# Fitting an antibody to a SufE family protein

On the SufE family protein of Balneatrix alpica, this antibody Fv covers a helix rich in arginine and lysine, together with neighbouring loops and strands. Charged groups lie beside nonpolar patches across this surface.

Target sequence: MTAITQADALMQLRQHPWLEQSRATLLQPLMQANGWEGRYRELMRLGKELPALPATLLAQAEPIQGCESAVNWVYGLAEDQRFYCWLDGDARIIKGLLAILLLQVNGQPLAQLQTWDGAEDFAALQLERHLSPSRGNGLRLIRQRIQAAISELSQPS

Starting antibody: VH: EVQLVQSGAEVKKPGESLKISCQAFGYTFTDYDIEWIRQMPGQGLEWIGLILPGISFTNYNENFKGQATLSADKSSSTAYLQWSSLKASDTAMYFCAREDQSYTSISGLAYWGQGTMVTVSS VL: DVVMTQTPLSLPVTPGEPASISCTSGQSLLLRNGETSLHWYLQKPGQSPKLLIYKVSNRASGVPDRFSGSGSGTDFTLKISRVEAEDVGVYFCSQDVDDTPTFGQGTKLEIK

Modelled complex:
């Protein structure tokens, strides 16, 4: 089996099913949920629907270091100057958190992501105060890794 | 390897309560739902509910709210199903189960306990 | 709740012959990630259910390739290309598209 080239990986990233769906529609049940239990129920449902990494992309995926749950991703910058990624985790609550982050960054112009820190939606939803310390730390590490990827792709080479 | 081990069979009278256990092995207990399913004799499968032990989140089948109570003890990696005021119609095999933890999103209930037979008769 | 309907409920089969089981859902099982939330389980006599096929057509670990799944939307089929004696048991389809998973009534496969 031939390894997938960087061009092939980028083509697969651009086939992410949520790129053709409304972000507002995917997040609306979570945004409209009542109370923390309702928000966590919708977060769990969103995590169930997070598109899985295809096996061919998983072979090229980078683990995000320091997370207690397994979190893997692939990312790239296309010629249209848009950031694309595919994030996945092995626990449903983590998948829900990854889904929120994915919807903030996937398919966005790299220039618009320069100030992205991923914190705003979690604060507005009051999700972080009900996370365990290990889950909160894992979320912070994931956000930092995405910020680093955006910064690296923005540098001239 | 992932393994779910349930408590032994029980014989009950109508009106009594039930508490059965499901002990988890081979994975981080607090990261995954434990789901409960029952099967009445000669019949199909009914989903009772789930618990995510890490945050004590529960979600119940509406048909069993008020009857079933799910709980977990993180220190022993054990989930519990409690049933109040049993009826003869609650006679069933009760299973705990967990989904597959592959790199895919949702892949069905891959790991099942051996089942706990509960017989309710006068 | 999403109603899952299986046909037939009883399926006597001669060993070596093919078998086919139909599962119909009361609503679409398509998730917003493009996947279809339809699974098949086999419960052999005296055993717990065992995951056989997930997401319509993916075989679970250790499942022989004589088992295959297909379908879309609301109509799904499990096929066994050549039935063996070890395939005896009750087959269930299930959905988990919403908050309350549901199962079909079961199809009892027997050797005649």
């Amino acid at each position: 089996m031939t390894a997938i080239t960087q061009a092939d990986a980028l083509m697969q990233l651009r086939q992410h099913p949520w790129l053709e769906q409304s972000r507002a529609t995917l997040l609306q049940p979570l945004m409209q949920a009542n109370g923390w239990e309702g928000r966590y129920r919708e977060l769990m449902r969103l995590g169930k629907e997070l598109p899985a990494l295809p096996a061919t992309l998983l072979a090229q995926a980078e683990p995000i270091q320091g997370c207690e749950s397994a979190v893997n991703w692939v990312y790239g910058l296309a010629e249209d100057q848009r950031f694309y990624c595919w994030l996945d985790g092995d626990a449903r609550i983590i998948k829900g958190l990854l889904a929120i982050l994915l919807l903030q960054v996937n398919g966005q112009p790299l220039a618009q992501l320069q100030t992205w820190d991923g914190a705003e939606d979690f604060a507005a939803l009051q999700l972080e105060r009900h996370l365990s310390p290990s889950r909160g730390n894992g979320l912070r590490l994931i956000r930092q890794r995405i910020q680093a990827a955006i910064s690296e792709l923005s540098q001239p080479s | 390897e992932v393994q779910l081990v349930q408590s032994g069979a029980e014989v009950k009278k109508p009106g009594e309560s039930l508490k059965i256990s499901c002990q988890a092995f081979g994975y981080t207990f607090t990261d995954y739902d434990i789901e409960w399913i029952r099967q009445m004799p000669g019949q199909g499968l009914e989903w009772i509910g789930l618990i995510l032990p890490g945050i004590s989140f529960t979600n119940y089948n509406e048909n069993f709210k008020g009857q079933a109570t799910l709980s977990a003890d993180k220190s022993s990696s054990t989930a519990y199903l409690q049933w109040s005021s049993l009826k003869a119609s609650d006679t069933a095999m009760y299973f705990c189960a967990r989904e597959d933890q592959s790199y895919t999103s949702i892949s069905g209930l891959a790991y099942w306990g051996q089942g706990t037979m509960v017989t309710v008769s006068s | 709740d999403v109603v899952m309907t299986q046909t037939p409920l009883s399926l006597p089969v001669t060993p070596g012959e093919p078998a086919s089981i139909s599962c119909t859902s009361g609503q679409s099982l398509l998730l917003r990630n493009g996947e279809t939330s339809l699974h098949w389980y086999l419960q052999k006599p005296g055993q717990s259910p065992k995951l056989l096929i997930y997401k319509v057509s993916n075989r679970a670990s250790g499942v022989p390739d004589r088992f295959s799944g297909s379908g879309s939307g609301t109509d799904f089929t499990l096929k066994i290309s050549r039935v063996e004696a070890e395939d005896v048991g009750v087959y269930f389809c299930s959905q988990d598209v919403d908050d309350t998973p549901t199962f079909g009534q079961g199809t009892k496969l027997e050797i005649k």

Every verdict on binding is a prediction drawn from a modelled interface, so neither structures nor outcomes are measured. Numbering is sequential along each chain, and residues without a heavy-chain or light-chain label belong to the target. Each step modifies the incumbent, the best design so far, and its substitutions carry forward only where stated.

## The central helix and neighbouring strands

Problem 1: What happens with heavy-chain Phe57→Leu and Tyr103→Phe plus light-chain Asp99→Leu?

Solution: The design is a better predicted binder and becomes the incumbent. Heavy-chain Leu57 adds target Glu37 and Tyr40 to its Arg41 contact, while heavy-chain Phe103 extends from target Leu58 to Ala70, Val71, Asn72, Asp88 and Gly89. Light-chain Leu99 trades a salt bridge with target Arg45 for packing against Met44, Arg45 and Arg92. Broader nonpolar contact may explain the gain, though no substitution is isolated.

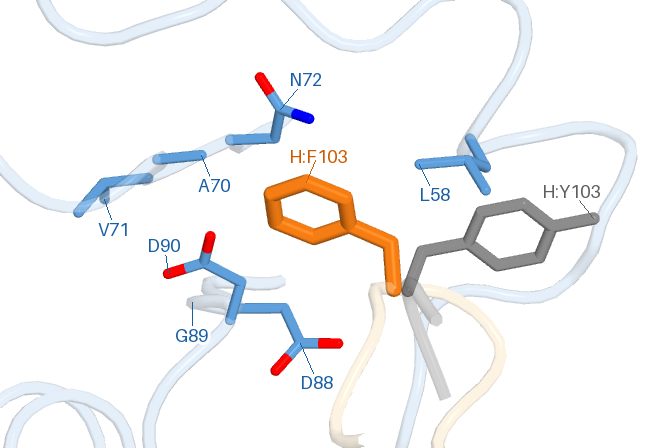
Heavy-chain Tyr103→Phe, with the old side chain gray, the new one orange, and target residues including Leu58, Asn72 and Asp88 blue. The close-ups each come from a single predicted structure, whose polar contacts are dashed; the discussion ignores those that don't recur across predictions.

Problem 2: How do heavy-chain Phe103→Tyr and Ser107→Thr fare with light-chain Leu99→Phe?

Solution: They score below the incumbent. Heavy-chain Tyr103 loses target Ala70 through Asn72, and heavy-chain Thr107 drops serine's hydrogen bond to Lys48. Light-chain Phe99 retains only target Arg41. Any of these losses could matter.

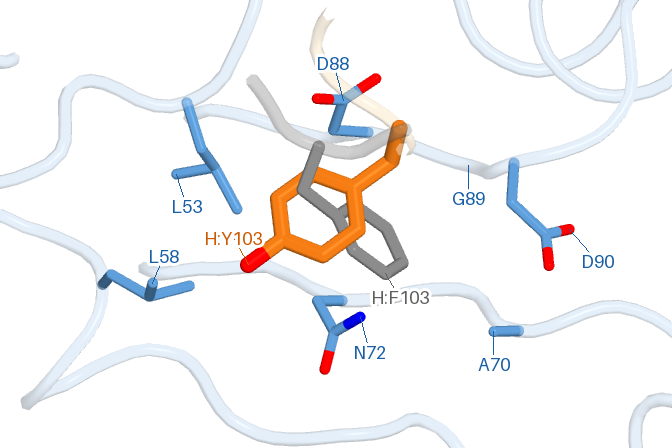
Heavy-chain Phe103→Tyr near target Leu58, Asp88 and Asp90.

## Charged edges of the site

Problem 3: What does light-chain Leu31→Lys do alone?

Solution: Predicted binding stays about level. Packing against target Lys48 and Glu49 gives way to a hydrogen bond with the Lys48 backbone, apparently an even exchange.

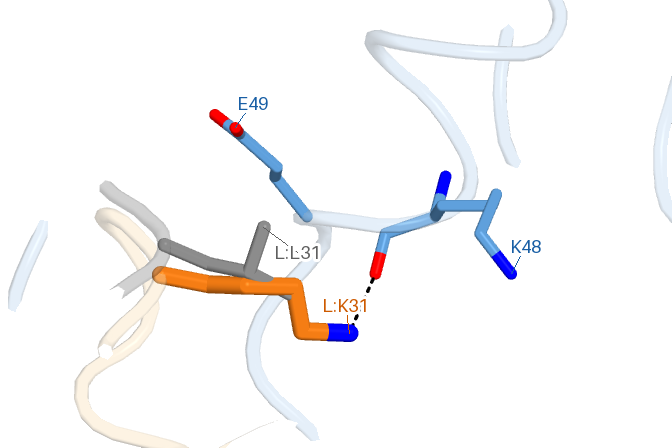
Light-chain Leu31→Lys beside target Lys48 and Glu49.

Problem 4: And heavy-chain Asp31→Gln?

Solution: It is predicted to be harmless, without clear benefit. Glutamine keeps the hydrogen bond to target Ser69 and rests against Ala91, but loses the Arg135 salt bridge, which therefore seems dispensable.

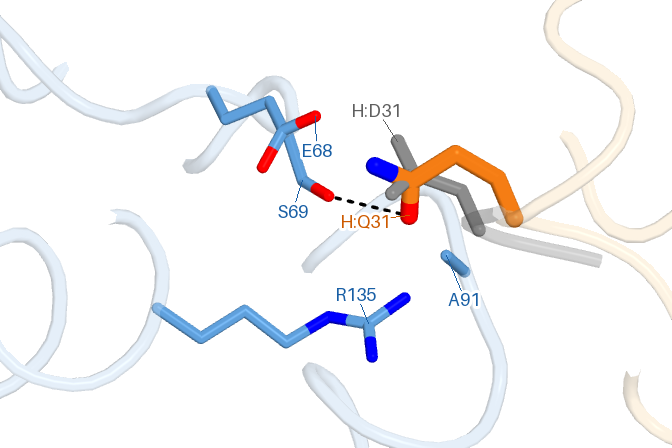
Heavy-chain Asp31→Gln among target Ser69, Ala91 and Arg135.

## Across the strands and the helix face

Problem 5: What follows from heavy-chain Ser102→Gly and Phe103→Tyr with light-chain Leu99→Tyr?

Solution: The combination underperforms in silico. Heavy-chain Tyr103 gains hydrogen bonds to target Asn72 and the Ala70 and Val71 backbone, while heavy-chain position 102 still only grazes the surface. Light-chain Tyr99 bonds to target Glu42 but leaves Met44 and Arg92. The new polar contacts may not repay the lost packing.

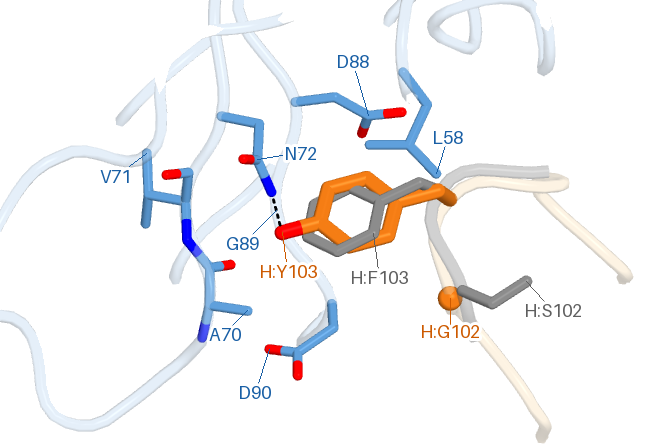
Heavy-chain Phe103→Tyr and Ser102→Gly with target Ala70, Asn72 and Asp90.

Problem 6: How does the helix receive heavy-chain Leu57→Asp?

Solution: The result is a far poorer predicted binder. Leucine lies against target Glu37, Tyr40 and Arg41, whereas aspartate merely brushes Glu37. Lost nonpolar contact and an acid placed near another acid are plausible causes.

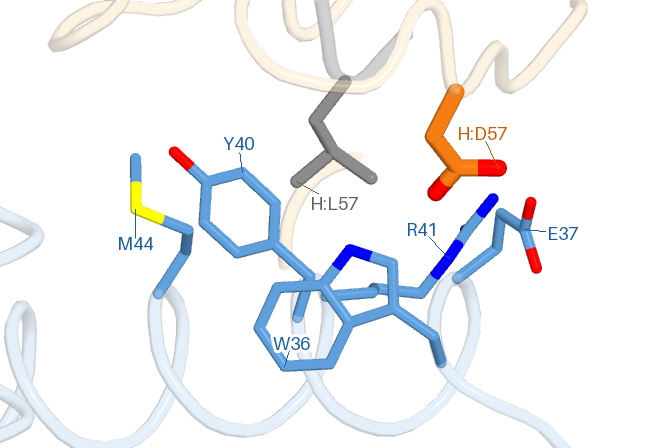
Heavy-chain Leu57→Asp facing target Glu37, Tyr40 and Arg41.

Problem 7: What about heavy-chain Asp31→Tyr, Leu52→Ile, Ile55→Asn and Leu57→Met?

Solution: Together they are predicted to be harmful. Heavy-chain Tyr31 swaps the target Arg135 salt bridge for a hydrogen bond to Glu68, and heavy-chain Ile52 shifts from Ile93 to Tyr40 and Met44. Heavy-chain Asn55 keeps target Tyr40. Heavy-chain Met57, Thr58 and Asn59 all lose target Arg41, one possible reason for the decline.

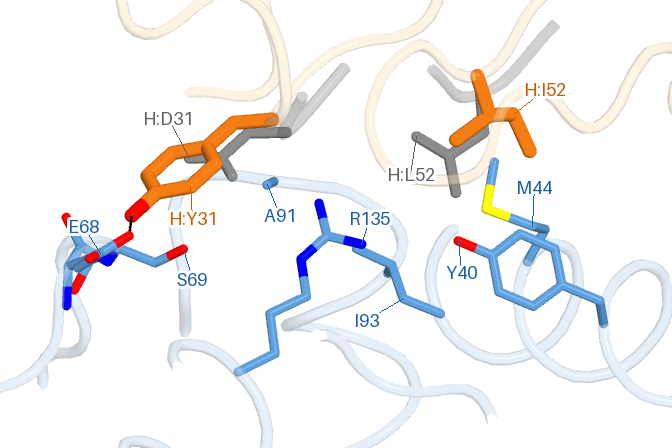
Heavy-chain Asp31→Tyr and Leu52→Ile with target Tyr40, Glu68, Ile93 and Arg135.

## Around target Arg92 and Lys48

Problem 8: Where do heavy-chain Asp33→Tyr and Ser105→Arg plus light-chain Asp98→Gly leave the design?

Solution: It scores alongside the incumbent. Heavy-chain Tyr33 replaces the target Arg92 salt bridge with packing against Met44 and Arg92. Heavy-chain Arg105 reaches further than serine, pairing with target Asp88 but approaching positively charged Lys95. Light-chain position 98 remains marginal. Gains and costs may cancel.

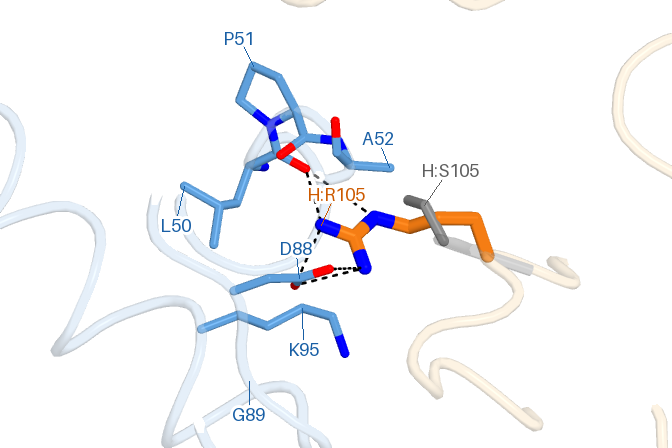
Heavy-chain Ser105→Arg near target Ala52, Asp88 and Lys95.

Problem 9: What is the effect of light-chain Val97→Met?

Solution: The prediction hardly moves. Both side chains only skim target Lys48, so the extra length seems to find little to hold.

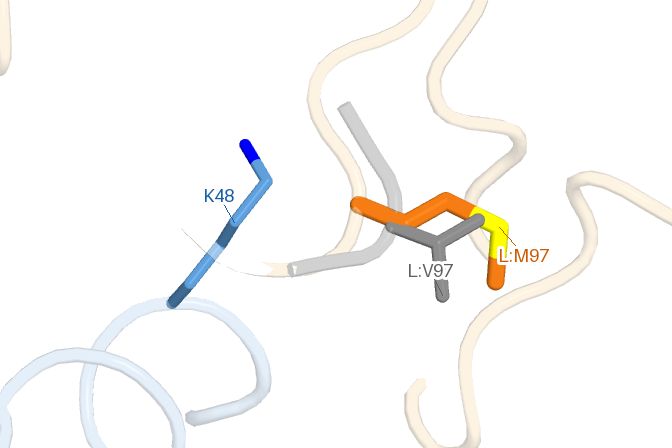
Light-chain Val97→Met beside target Lys48.

Problem 10: What is the effect of heavy-chain Asp33→Glu?

Solution: It is predicted to be helpful and joins the incumbent. Glutamate preserves the salt bridge to target Arg92 and adds contact with Met44. Its extra methylene may let the charge pair sit more comfortably, although heavy-chain Glu35 loses its own bridge to Arg92.

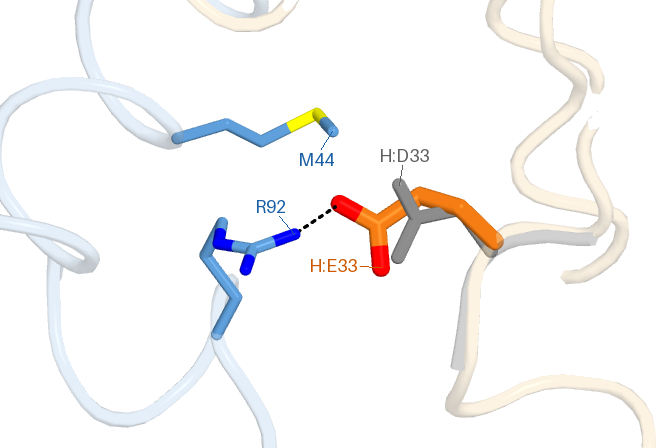
Heavy-chain Asp33→Glu with target Met44 and Arg92.

## The target loops around Ser69 and Asp90

Problem 11: How do heavy-chain Thr28→Ser, Asp31→Thr and Phe103→Tyr compare?

Solution: They roughly match the incumbent in silico. Heavy-chain position 28 has no lasting contact either way. Heavy-chain Thr31 gives up bonds to target Ser69 and Arg135, while heavy-chain Tyr103 again hydrogen-bonds around Asn72. Tyrosine can evidently be accommodated, so it need not have caused the earlier declines.

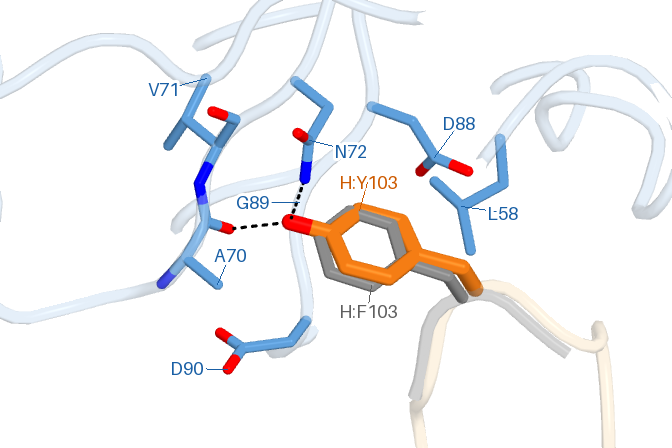
Heavy-chain Phe103→Tyr beside target Ala70, Val71 and Asn72.

Problem 12: What comes of heavy-chain Asp31→Ser, Glu33→Asp and Ser102→Asn with light-chain Arg32→Tyr?

Solution: This design scores far below the incumbent. Heavy-chain Ser31 loses its bonds to target Ser69 and Arg135, and light-chain Tyr32 cannot keep arginine's salt bridge to Glu49. Heavy-chain Asn102 stays peripheral. Heavy-chain Asp33 undoes the preceding gain at that position yet retains target Met44 and Arg92, so contacts alone do not explain glutamate's advantage.

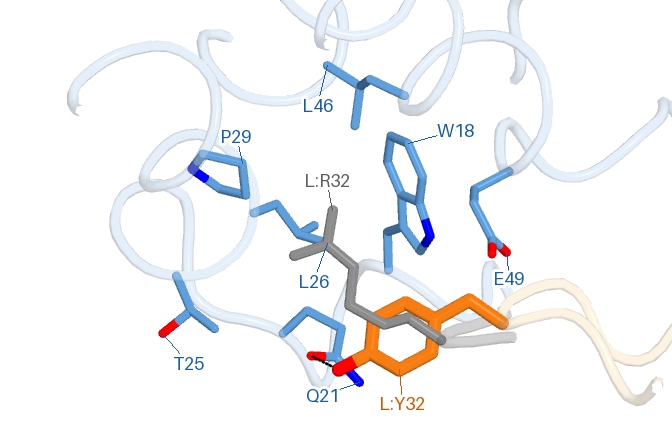
Light-chain Arg32→Tyr among target Gln21, Leu26 and Glu49.

Problem 13: What comes of heavy-chain Asp31→Gln, Ser102→Thr and Ser105→Gly with light-chain Leu31→Lys?

Solution: The design outperforms the incumbent in silico and replaces it. Heavy-chain Thr102 settles against target Asp90, which serine only grazes, and heavy-chain Gly105 sheds a faint Ala52 contact. Nearby, heavy-chain Glu99 gains a salt bridge to target Lys48, and the heavy-chain Gln101 backbone bonds to Lys95.

Heavy-chain Gln31 and light-chain Lys31 repeat their hydrogen bonds to target Ser69 and Lys48. Each is neutral alone on an earlier incumbent, which points toward the other substitutions or a joint effect.

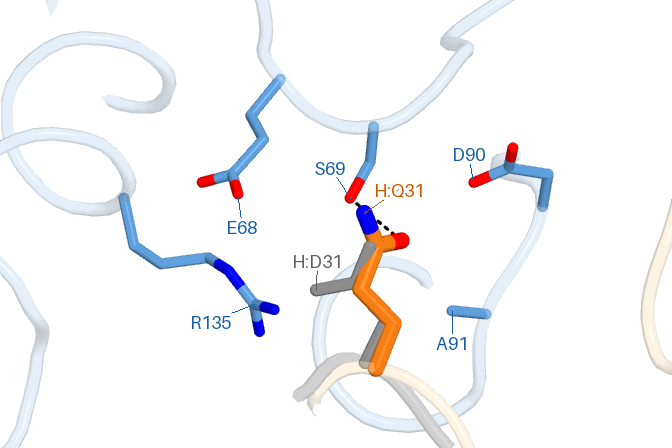
Heavy-chain Asp31→Gln near target Ser69, Asp90 and Arg135.

## Along the target helix from Trp36

Problem 14: How does light-chain Leu99→Phe fare by itself?

Solution: It is predicted to be very harmful. Leucine spans target Arg41, Met44 and Arg45, but phenylalanine holds only Arg45, and several heavy-chain contacts disappear too. A rigid ring probably fits here less well than a smaller, branched side chain.

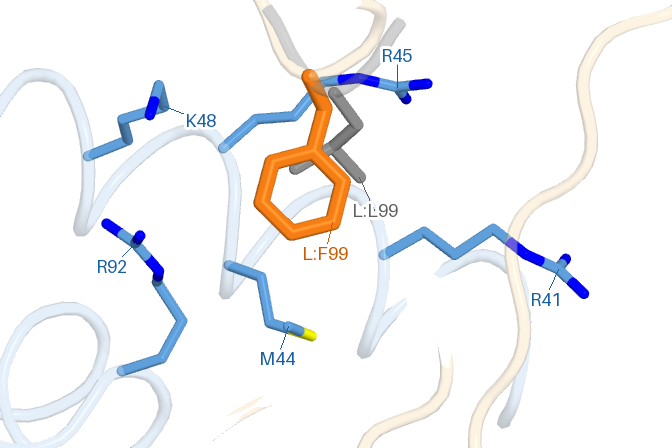
Light-chain Leu99→Phe facing target Arg41, Met44 and Arg45.

Problem 15: What if heavy-chain Ile55→Val accompanies light-chain Asp98→Gln and Leu99→Glu?

Solution: A far poorer predicted binder results. Heavy-chain Val55 keeps target Trp36 but loses Tyr40, and neither new light-chain residue holds a stable contact. Despite the nearby arginines, glutamate forms no salt bridge to replace leucine's packing, a likely contributor.

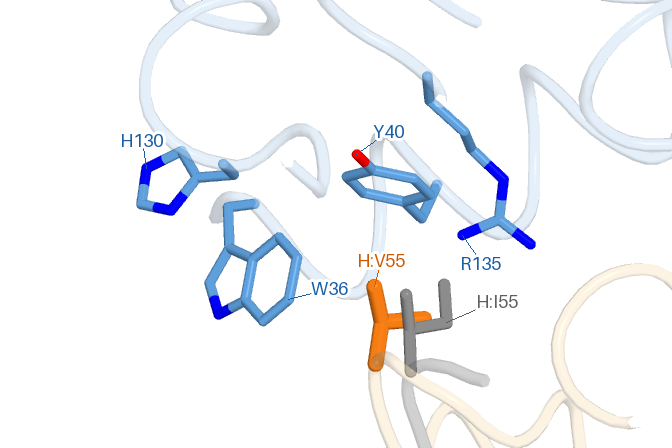
Heavy-chain Ile55→Val beside target Trp36 and Tyr40.

Problem 16: What does heavy-chain Ile55→Gln do?

Solution: It scores about even with the incumbent. Glutamine lets go of target Trp36 but stays against Tyr40, suggesting that this position accepts a polar side chain with enough reach.

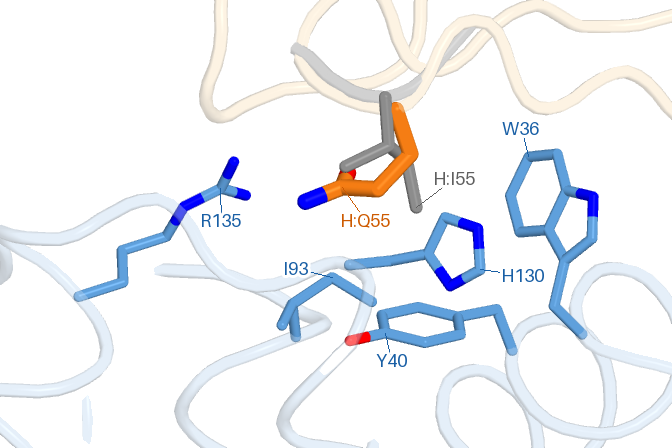
Heavy-chain Ile55→Gln near target Trp36, Tyr40 and Ile93.

Problem 17: How do heavy-chain Ile55→Phe, Thr58→Lys and Phe103→His fare with light-chain Asn33→Asp?

Solution: They underperform severely in silico. The original residues touch the target helix at Trp36, Tyr40 and Arg41, the strands around Asn72 and Asp88, and the edge at Glu49 and Pro51. The variant cannot be placed reliably on the target, so its contacts offer no explanation.

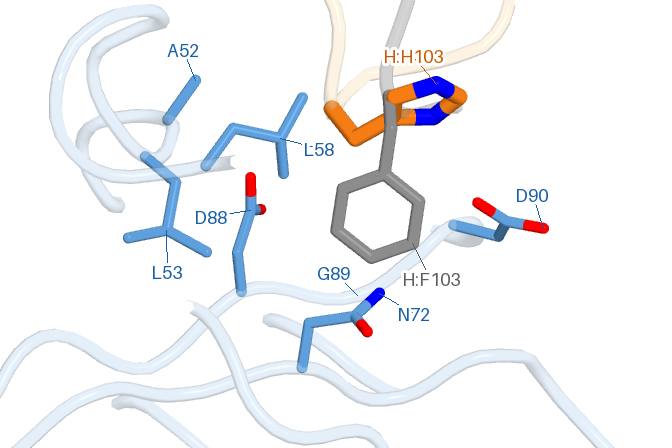
Heavy-chain Phe103→His with target Leu58, Asn72 and Asp88.

## The whole interface

The best design comes from step 13 and is a far better predicted binder than the start, with a confidently modelled interface. It carries heavy-chain Asp31→Gln, Asp33→Glu, Phe57→Leu, Ser102→Thr, Tyr103→Phe and Ser105→Gly, plus light-chain Leu31→Lys and Asp99→Leu.

Final antibody: VH: EVQLVQSGAEVKKPGESLKISCQAFGYTFTQYEIEWIRQMPGQGLEWIGLILPGISLTNYNENFKGQATLSADKSSSTAYLQWSSLKASDTAMYFCAREDQTFTGISGLAYWGQGTMVTVSS VL: DVVMTQTPLSLPVTPGEPASISCTSGQSLLKRNGETSLHWYLQKPGQSPKLLIYKVSNRASGVPDRFSGSGSGTDFTLKISRVEAEDVGVYFCSQDVDLTPTFGQGTKLEIK

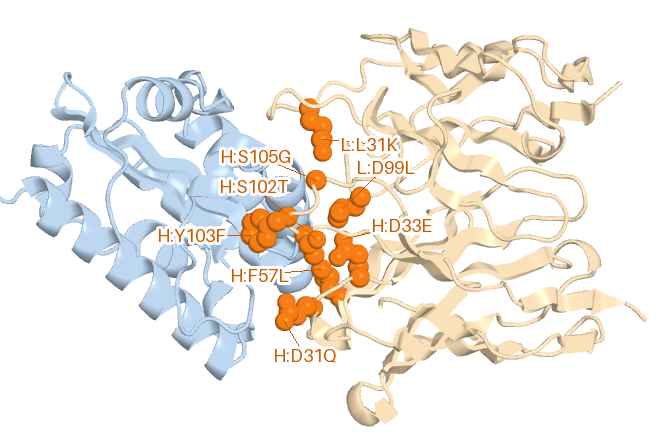
The final complex, with the target pale blue, the antibody pale orange, and side chains that differ from the start as orange spheres.

The predictions favor leucine at heavy-chain 57 and light-chain 99, covering the target helix from Glu37 to Arg45, and glutamate at heavy-chain 33, paired with target Arg92. Single substitutions support each choice.

With less certainty, they favor phenylalanine at heavy-chain 103 against the strands, though tyrosine can be tolerated, along with heavy-chain Thr102 and Gly105 and light-chain Arg32 opposite target Glu49. Position 31 of either chain, heavy-chain 55 and light-chain 97 allow some variety.

They argue against aspartate at heavy-chain 57 and phenylalanine at light-chain 99, and probably against tyrosine or an acid at the latter. Charged as this helix is, the modelled preference at those two positions is for branched, nonpolar side chains.